Biochemist: The target is a YfiR family protein from Burkholderiales.

Target sequence: MTRLLTLLACLFALLPRTGDARAADALPEYRLKAAFLYNFALLTEWPAELGPTINLCVLGPDPFGEELDALQGRNVGRRVIGVRRLGFRDPASGCQMLYIAPSAMASLPRLLDALSGVPVLTVADSPDAAREGVAINMLPVQSKIGFEVNLRSARGAGLHLSSKLLRLAGNVYQ

Starting minibinder: SPEEEFEAERERMREYFQEMMEDKLEYVRENDDDEDDEEAEEDIREFFELALKNLLDLMADAMRRALERSQ

Structure prediction before any mutation:
């Protein structure tokens, strides 16, 4: 009985909603984005004086859930990822990588000002985020996940992004 | 079975990343007609191979944790 209901739910999920349910239901968006976050961390040259942890923080409601938890403890060079969800009073300056949820984008100018000169790699998946100063913005490109880079922002944070990452960017703001 | 569903999902991810890689390679080949094509293609392959490897590792870890919770 339970397995029949599960099979029926899967069948309903496969039915097209706007003509093609496969595009909407086939791939978990935030699993793919979590893999991209990890790649961004691996392709960033972090300042040598940082401690043993790459603090990967989320500002705002967390859309990743367990997909982000899977990054906990994974290696970035000799360092390991520590996943953190920032509370109301937690400073973002303690992060090495900061995902900015859509609802937190309204605070972006104040956030970027507070992070000026601090080696924090900012990442978002909101419209225009890279043009507005977020270092990396993930966005749809021809129904797949792509990204743009604000190189001025990354350099201002004292971070060096690998040429491999920059070559893949759909756009690079200088 | 859970194992079969897991392997099917891994294969879907391989196909998804392969398509992204091929699209980017095609774009470079059509829009970049000079001396850095080989280096650009290698960078593209390395990025997507790294991304896929890390994704598959994350999926394997998630499956392991789910099996442990069910026991």
């Amino acid at each position: 009985m339970t397995r029949l209901l599960t099979l029926l739910a899967c069948l309903f999920a496969l039915l097209p909603r706007t003509g093609d349910a496969r595009a909407a239901d086939a791939l978990p968006e935030y699993r793919l984005k979590a893999a991209f976050l990890y790649n961004f961390a691996l392709l960033t040259e972090w300042p040598a004086e940082l401690g043993p942890t790459i603090n990967l923080c989320v500002l705002g409601p967390d859309p990743f859930g367990e997909e982000l938890d899977a990054l906990q403890g994974r290696n970035v060079g000799r360092r390991v990822i520590g996943v953190r969800r920032l509370g109301f009073r937690d400073p973002a300056s303690g992060c090495q990588m900061l995902y900015i949820a859509p609802s937190a984008m309204a605070s972006l100018p104040r956030l970027l000002d507070a992070l000026s000169g601090v080696p924090v790699l900012t990442v978002a998946d909101s419209p225009d985020a890279a043009r507005e100063g977020v270092a990396i913005n993930m966005l749809p490109v021809q129904s797949k996940i792509g990204f743009e880079v604000n190189l001025r922002s990354a350099r201002g944070a004292g971070l060096h992004l690998s040429s491999k990452l920059l070559r893949l960017a759909g756009n690079v703001y200088q | 079975s859970p194992e079969e569903e897991f392997e099917a999902e891994r294969e879907r991810m391989r196909e998804y990343f392969q398509e992204m890689m091929e699209d980017k390679l095609e774009y470079v080949r059509e829009n970049d007609d000079d001396e850095d094509d080989e280096e650009a293609e290698e960078d593209i392959r390395e990025f997507f191979e790294l991304a896929l490897k890390n994704l598959l590792d994350l999926m394997a870890d998630a499956m392991r944790r789910a099996l442990e919770r069910s026991q």

Structural biologist: All structures and outcomes here are computed predictions, untested by experiment.

Biochemist: What does Ala40→Gln do in the starting binder?

Structural biologist: Ala40 rests against the target's Arg167. The substitution is expected to hurt. Glutamine meets the same arginine, apparently adding bulk without benefit. The starting design remains our reference, the best so far.

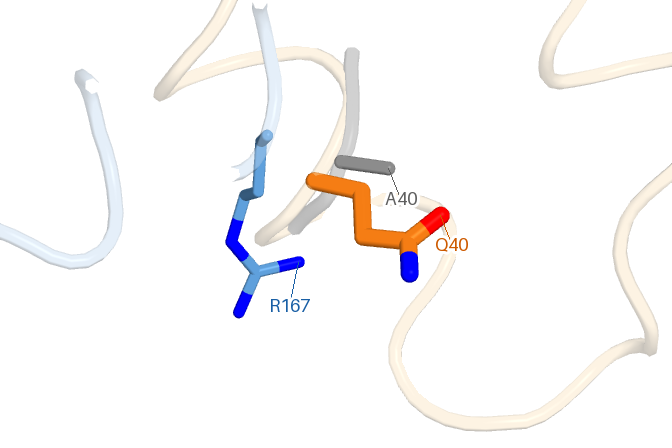
Ala40→Gln beside Arg167, with the old side chain gray, the new one orange and target residues blue. In every panel, a dashed line is a polar contact in that particular model; the description keeps to bonds found in a majority of the models.

Biochemist: And Arg65→Trp?

Structural biologist: Arg65 touches target Ala70. This variant is inferior by the score. Tryptophan finds no stable partner, so this site may suit a flexible, charged side chain better.

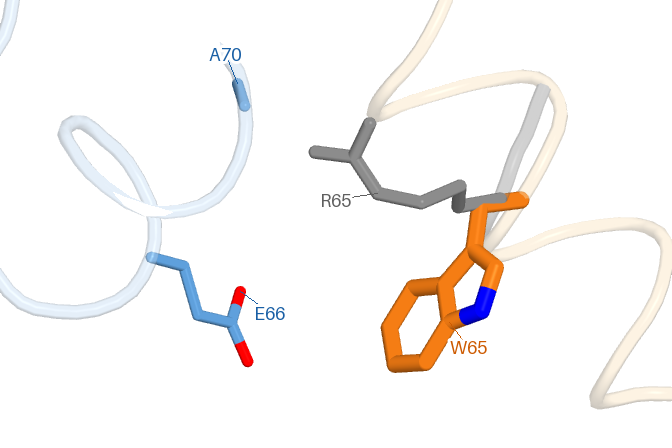
Arg65→Trp near target Glu66 and Ala70.

Biochemist: What about Lys24→Val?

Structural biologist: Lys24 lies against target Leu168. The variant is a far poorer predicted binder. It cannot be placed confidently on the target, so the cause is uncertain; short, branched valine may lack lysine's reach.

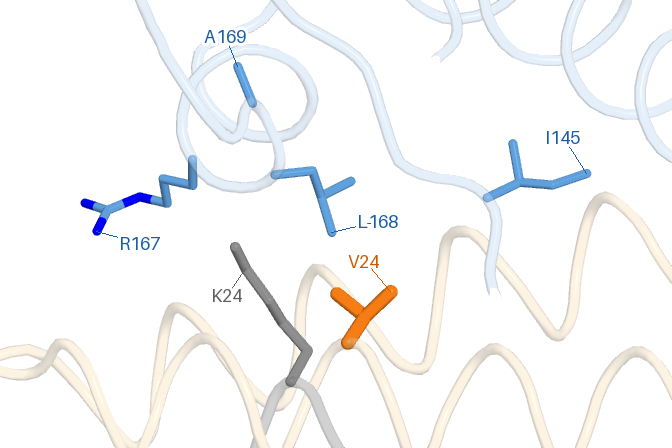
Lys24→Val with target Ile145, Arg167, Leu168 and Ala169.

Biochemist: How does Phe47→Leu fare?

Structural biologist: Phe47 nestles among target Phe36, Leu43, Phe147 and Leu168. The modelled interaction gets much weaker. Leucine keeps both leucine contacts and reaches target Lys164 but loses both phenylalanines, while binder Phe17 and Leu50 also lose contacts. It probably underfills this hydrophobic pocket.

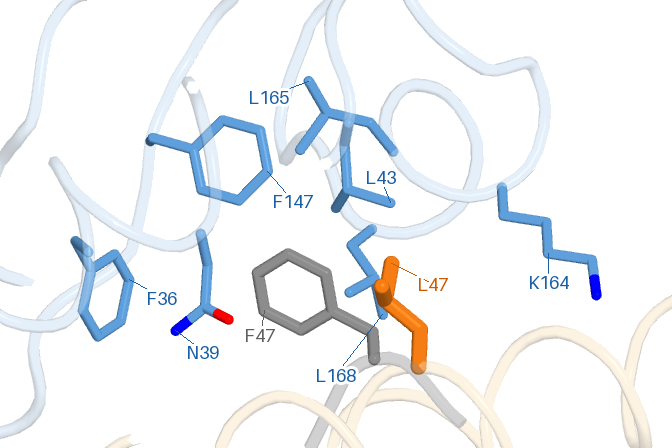
Phe47→Leu among target Phe36, Leu43, Phe147 and Leu168.

Biochemist: What happens with Ala51→Leu?

Structural biologist: Ala51 only grazes target Ala35 and Asn39. The substitution is predicted to strengthen binding. Leucine fits against both and target Phe36, with a backbone hydrogen bond to Asn39, probably filling space that alanine leaves empty. Binder Asp43 also gains a hydrogen bond to target Ser163. This becomes the reference.

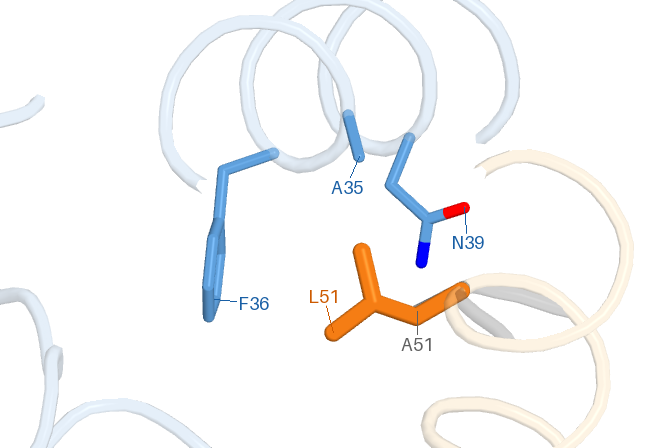
Ala51→Leu beside target Ala35, Phe36 and Asn39.

Biochemist: And Leu51→Lys together with Arg69→Lys?

Structural biologist: Leu51 has those new contacts, and Arg69 brushes target Glu66. By the score, the pair is far inferior. No reliable bound arrangement emerges. Burying a charge at position 51 is a plausible cause, but the two substitutions aren't separated.

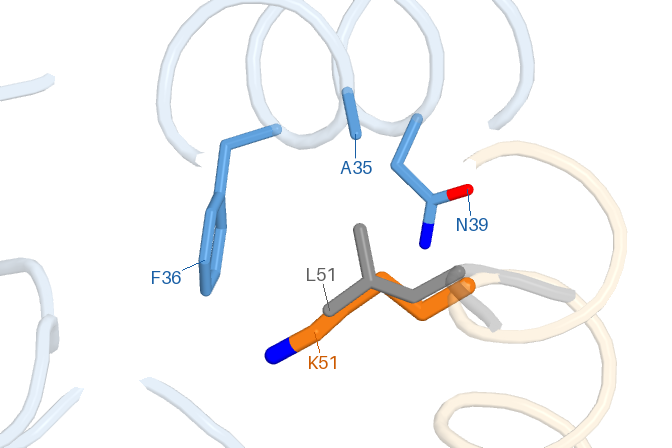
Leu51→Lys, overlaid on the earlier design's pose, with target Ala35, Phe36 and Asn39.

Biochemist: What about Asp43→Met with Arg69→His?

Structural biologist: Asp43 hydrogen-bonds to target Ser163, touches Lys164 and forms a salt bridge with Arg167; binder Arg69 skims target Glu66. Together they are predicted to weaken binding. Methionine touches Ser163 and Lys164 without either polar bond, and histidine has no lasting contact. Losing the carboxylate may matter, though either substitution could contribute.

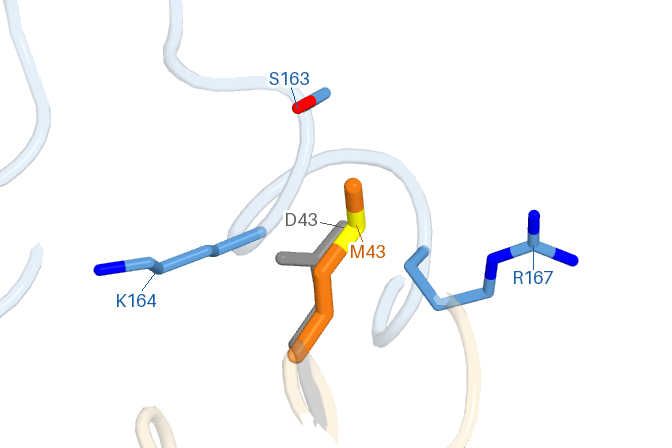
Asp43→Met beside target Ser163, Lys164 and Arg167.

Biochemist: What does Phe47→Leu do with Leu51 present?

Structural biologist: Phe47 now also touches target Leu165 and has a backbone hydrogen bond to Asn39. The substitution is again expected to hurt badly. Leucine retains only target Leu43 and Leu168, suggesting that the binder's Leu51 cannot make up for the missing ring.

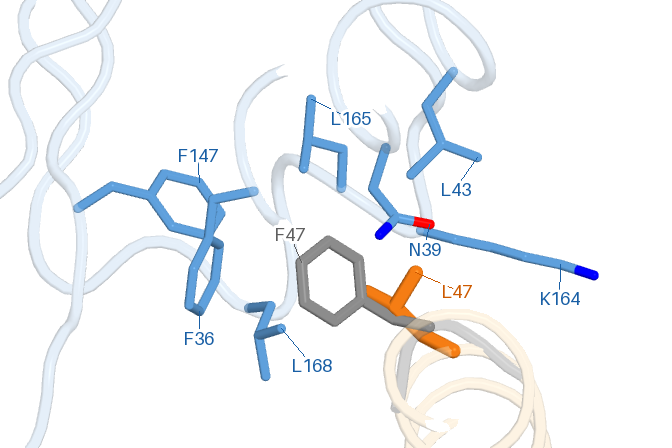
Phe47→Leu with target Phe36, Leu43, Phe147, Leu165 and Leu168.

Biochemist: And Asp61→Ala?

Structural biologist: Asp61 forms a salt bridge with target Arg74. Predicted binding is essentially unchanged. Alanine hardly reaches the arginine, so the bridge seems to add little, as is common for ion pairs exposed to water. The reference keeps Asp61.

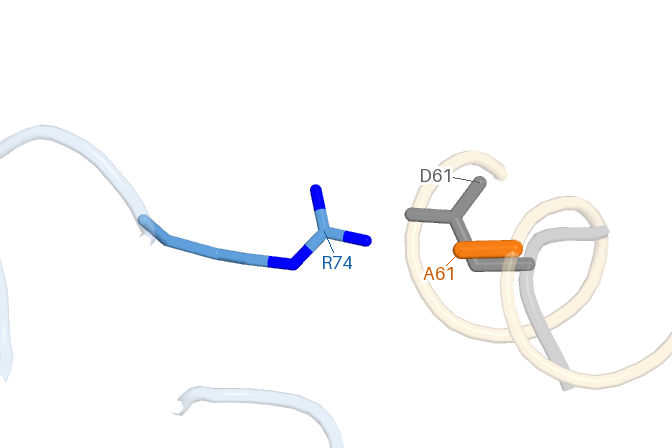
Asp61→Ala near target Arg74.

Biochemist: How about Glu9→Met?

Structural biologist: Glu9 makes only glancing contact with target Pro28 and Arg31. The variant is about level by the score. Methionine settles against Pro28, perhaps too peripheral a contact to matter. Glu9 stays.

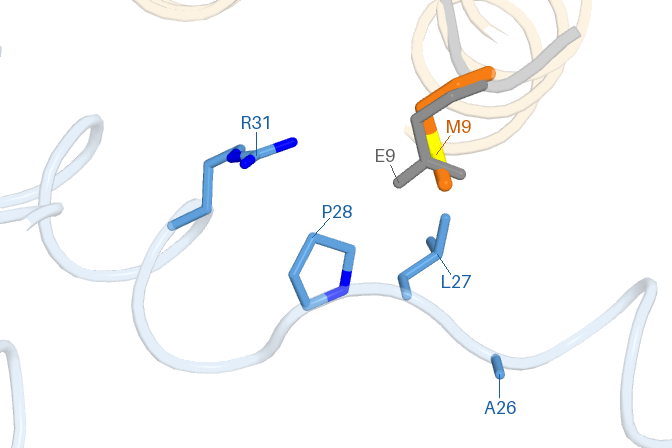
Glu9→Met near target Ala26, Leu27, Pro28 and Arg31.

Biochemist: What comes of Met13→Asp plus Phe47→Trp?

Structural biologist: Met13 touches target Leu27, Pro28, Arg31 and Leu32, while binder Phe47 occupies its pocket. This is a poorer predicted binder. Tryptophan adds target Phe40 but loses Leu165, and aspartate keeps only Leu27. A charge beside hydrophobic residues, an oversized ring or both could be responsible.

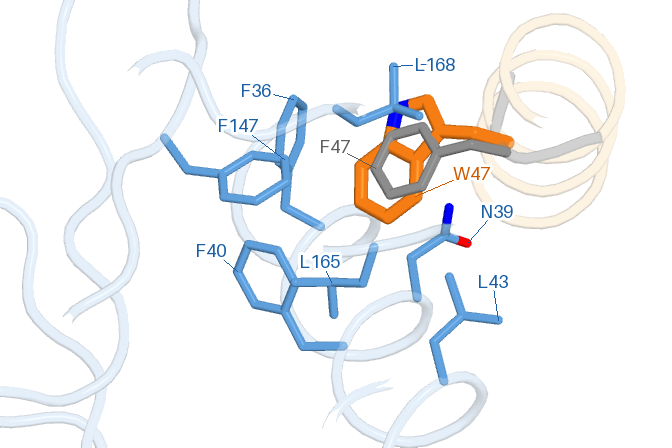
Phe47→Trp among target Phe36, Phe40, Leu43 and Phe147.

Biochemist: And Leu50→Phe with Asn54→Leu?

Structural biologist: Leu50 contacts target Asn39, Leu42 and Leu43; binder Asn54 touches target Tyr38 and hydrogen-bonds to Asn39. The modelled interaction gets weaker. On the target, phenylalanine trades Leu43 for Tyr38, and leucine meets Ala35, Tyr38 and Arg74. The lost hydrogen bond to Asn39 may outweigh the new contacts, but neither substitution is tested alone.

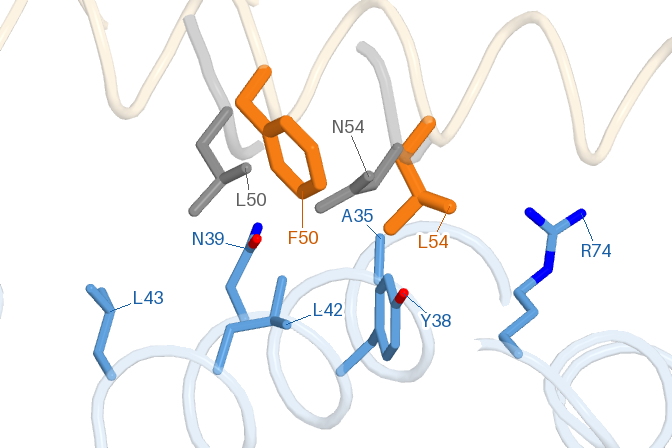
Leu50→Phe and Asn54→Leu with target Tyr38, Asn39, Leu42 and Leu43.

Biochemist: What does Leu55→Tyr do?

Structural biologist: Leu55 sits against target Arg31 and Ala35. This variant is superior by the score. Tyrosine keeps both and adds target Leu32, while binder Asp57 gains a salt bridge to target Arg74. The larger ring probably covers this stretch of helix more fully. The reference now carries Leu51 and Tyr55.

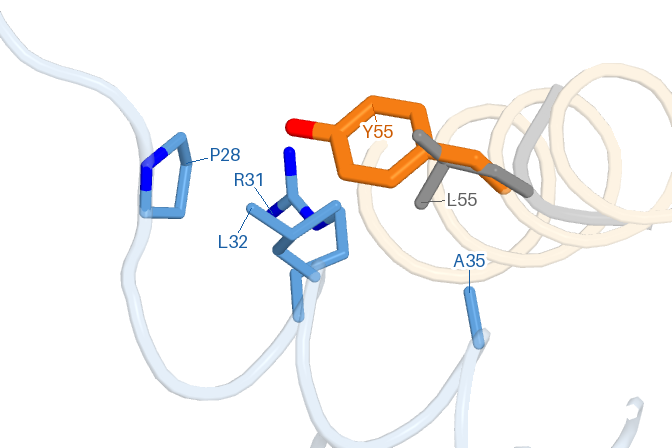
Leu55→Tyr beside target Pro28, Arg31, Leu32 and Ala35.

Biochemist: And Asp43→Glu?

Structural biologist: Asp43 still engages target Ser163, Lys164 and Arg167. The modelled interaction holds about steady. Glutamate preserves the hydrogen bond and salt bridge, suggesting that the carboxylate matters more than side-chain length. Asp43 is retained.

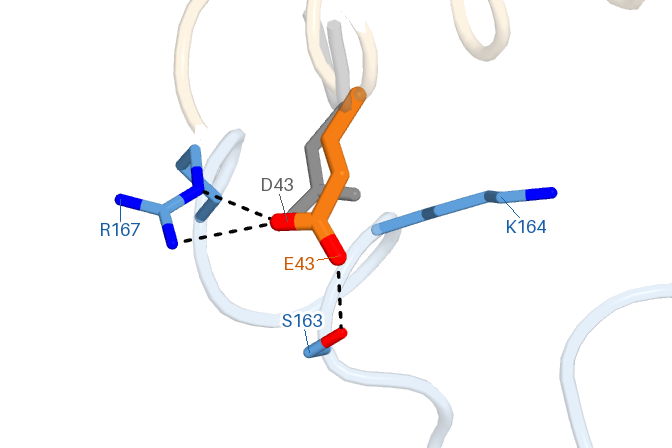
Asp43→Glu with target Ser163, Lys164 and Arg167.

Biochemist: How does Tyr55→Gln fare?

Structural biologist: Tyr55 covers target Arg31, Leu32 and Ala35. The substitution is predicted to weaken binding greatly. Glutamine loses Leu32, and binder Leu51 loses its backbone hydrogen bond. Glutamine touches the same residues that leucine does at this position, so its polarity may be a further drawback.

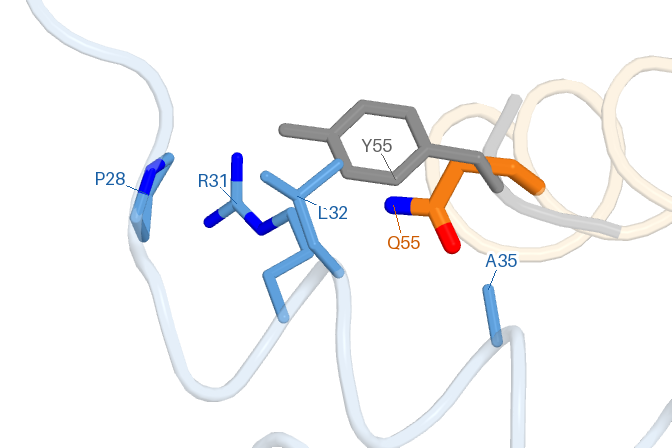
Tyr55→Gln near target Pro28, Arg31, Leu32 and Ala35.

Biochemist: What about Met13→Ala with Met59→Ala?

Structural biologist: Met13 now touches only target Leu27, and binder Met59 leans on target Arg31. The pair is expected to help. Ala13 keeps its contact, Ala59 scarcely reaches Arg31, and binder Tyr55 gains target Leu27, although binder Arg65 comes near the like-charged Arg31. Trimming may give the tyrosine room to settle, but neither substitution can be credited alone. Both are carried forward.

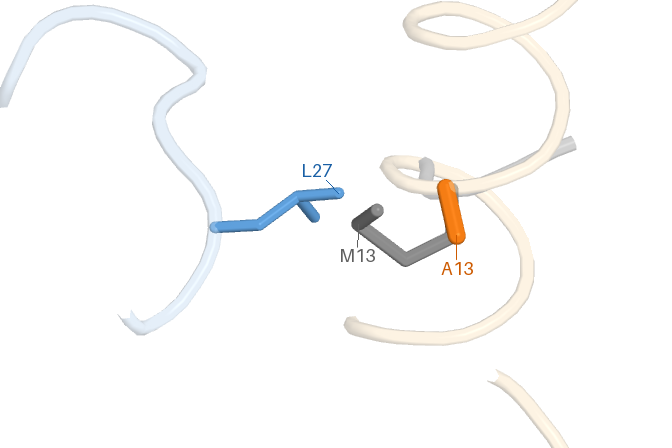
Met13→Ala beside target Leu27.

Biochemist: Which design is best overall?

Structural biologist: The one combining Met13→Ala, Ala51→Leu, Leu55→Tyr and Met59→Ala. It is a far better predicted binder than the start, with a confidently modelled interface.

Its sequence: SPEEEFEAERERAREYFQEMMEDKLEYVRENDDDEDDEEAEEDIREFFELLLKNYLDLAADAMRRALERSQ

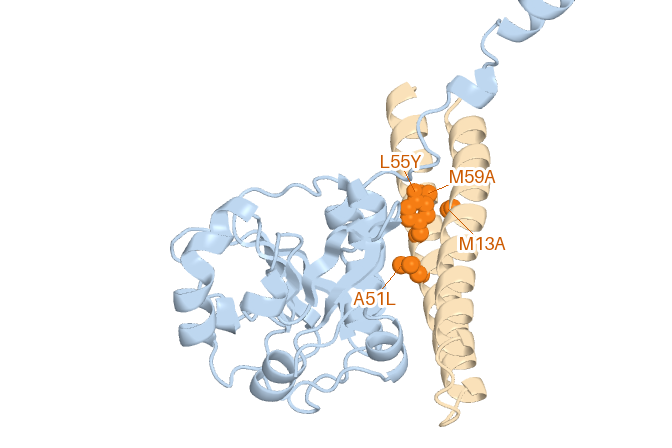
The final complex, with the target pale blue, the binder pale orange and side chains that differ from the start as orange spheres.

Biochemist: So what does this target want from a binder?

Structural biologist: The predictions favor a hydrophobic stripe along the binder's second helix: phenylalanine at 47 in the pocket lined by target Phe36 and Phe147, leucine at 51 against target Ala35 and Phe36, and tyrosine at 55 across target Leu27, Arg31 and Leu32. Alanines at binder positions 13 and 59 suit that arrangement as a pair.

Around the stripe, they favor keeping the binder's Lys24, Ala40 and Arg65. Less certainly, they favor an acidic residue at 43 facing target Ser163 and Arg167, and the binder's Leu50 and Asn54 beside target Asn39. Binder positions 9 and 61 appear more tolerant.

They argue against shrinking the side chain at 47, putting valine at 24 or glutamine at 55, and probably burying a charge at 51. Extra bulk seems useful mainly where there is hydrophobic surface left to cover.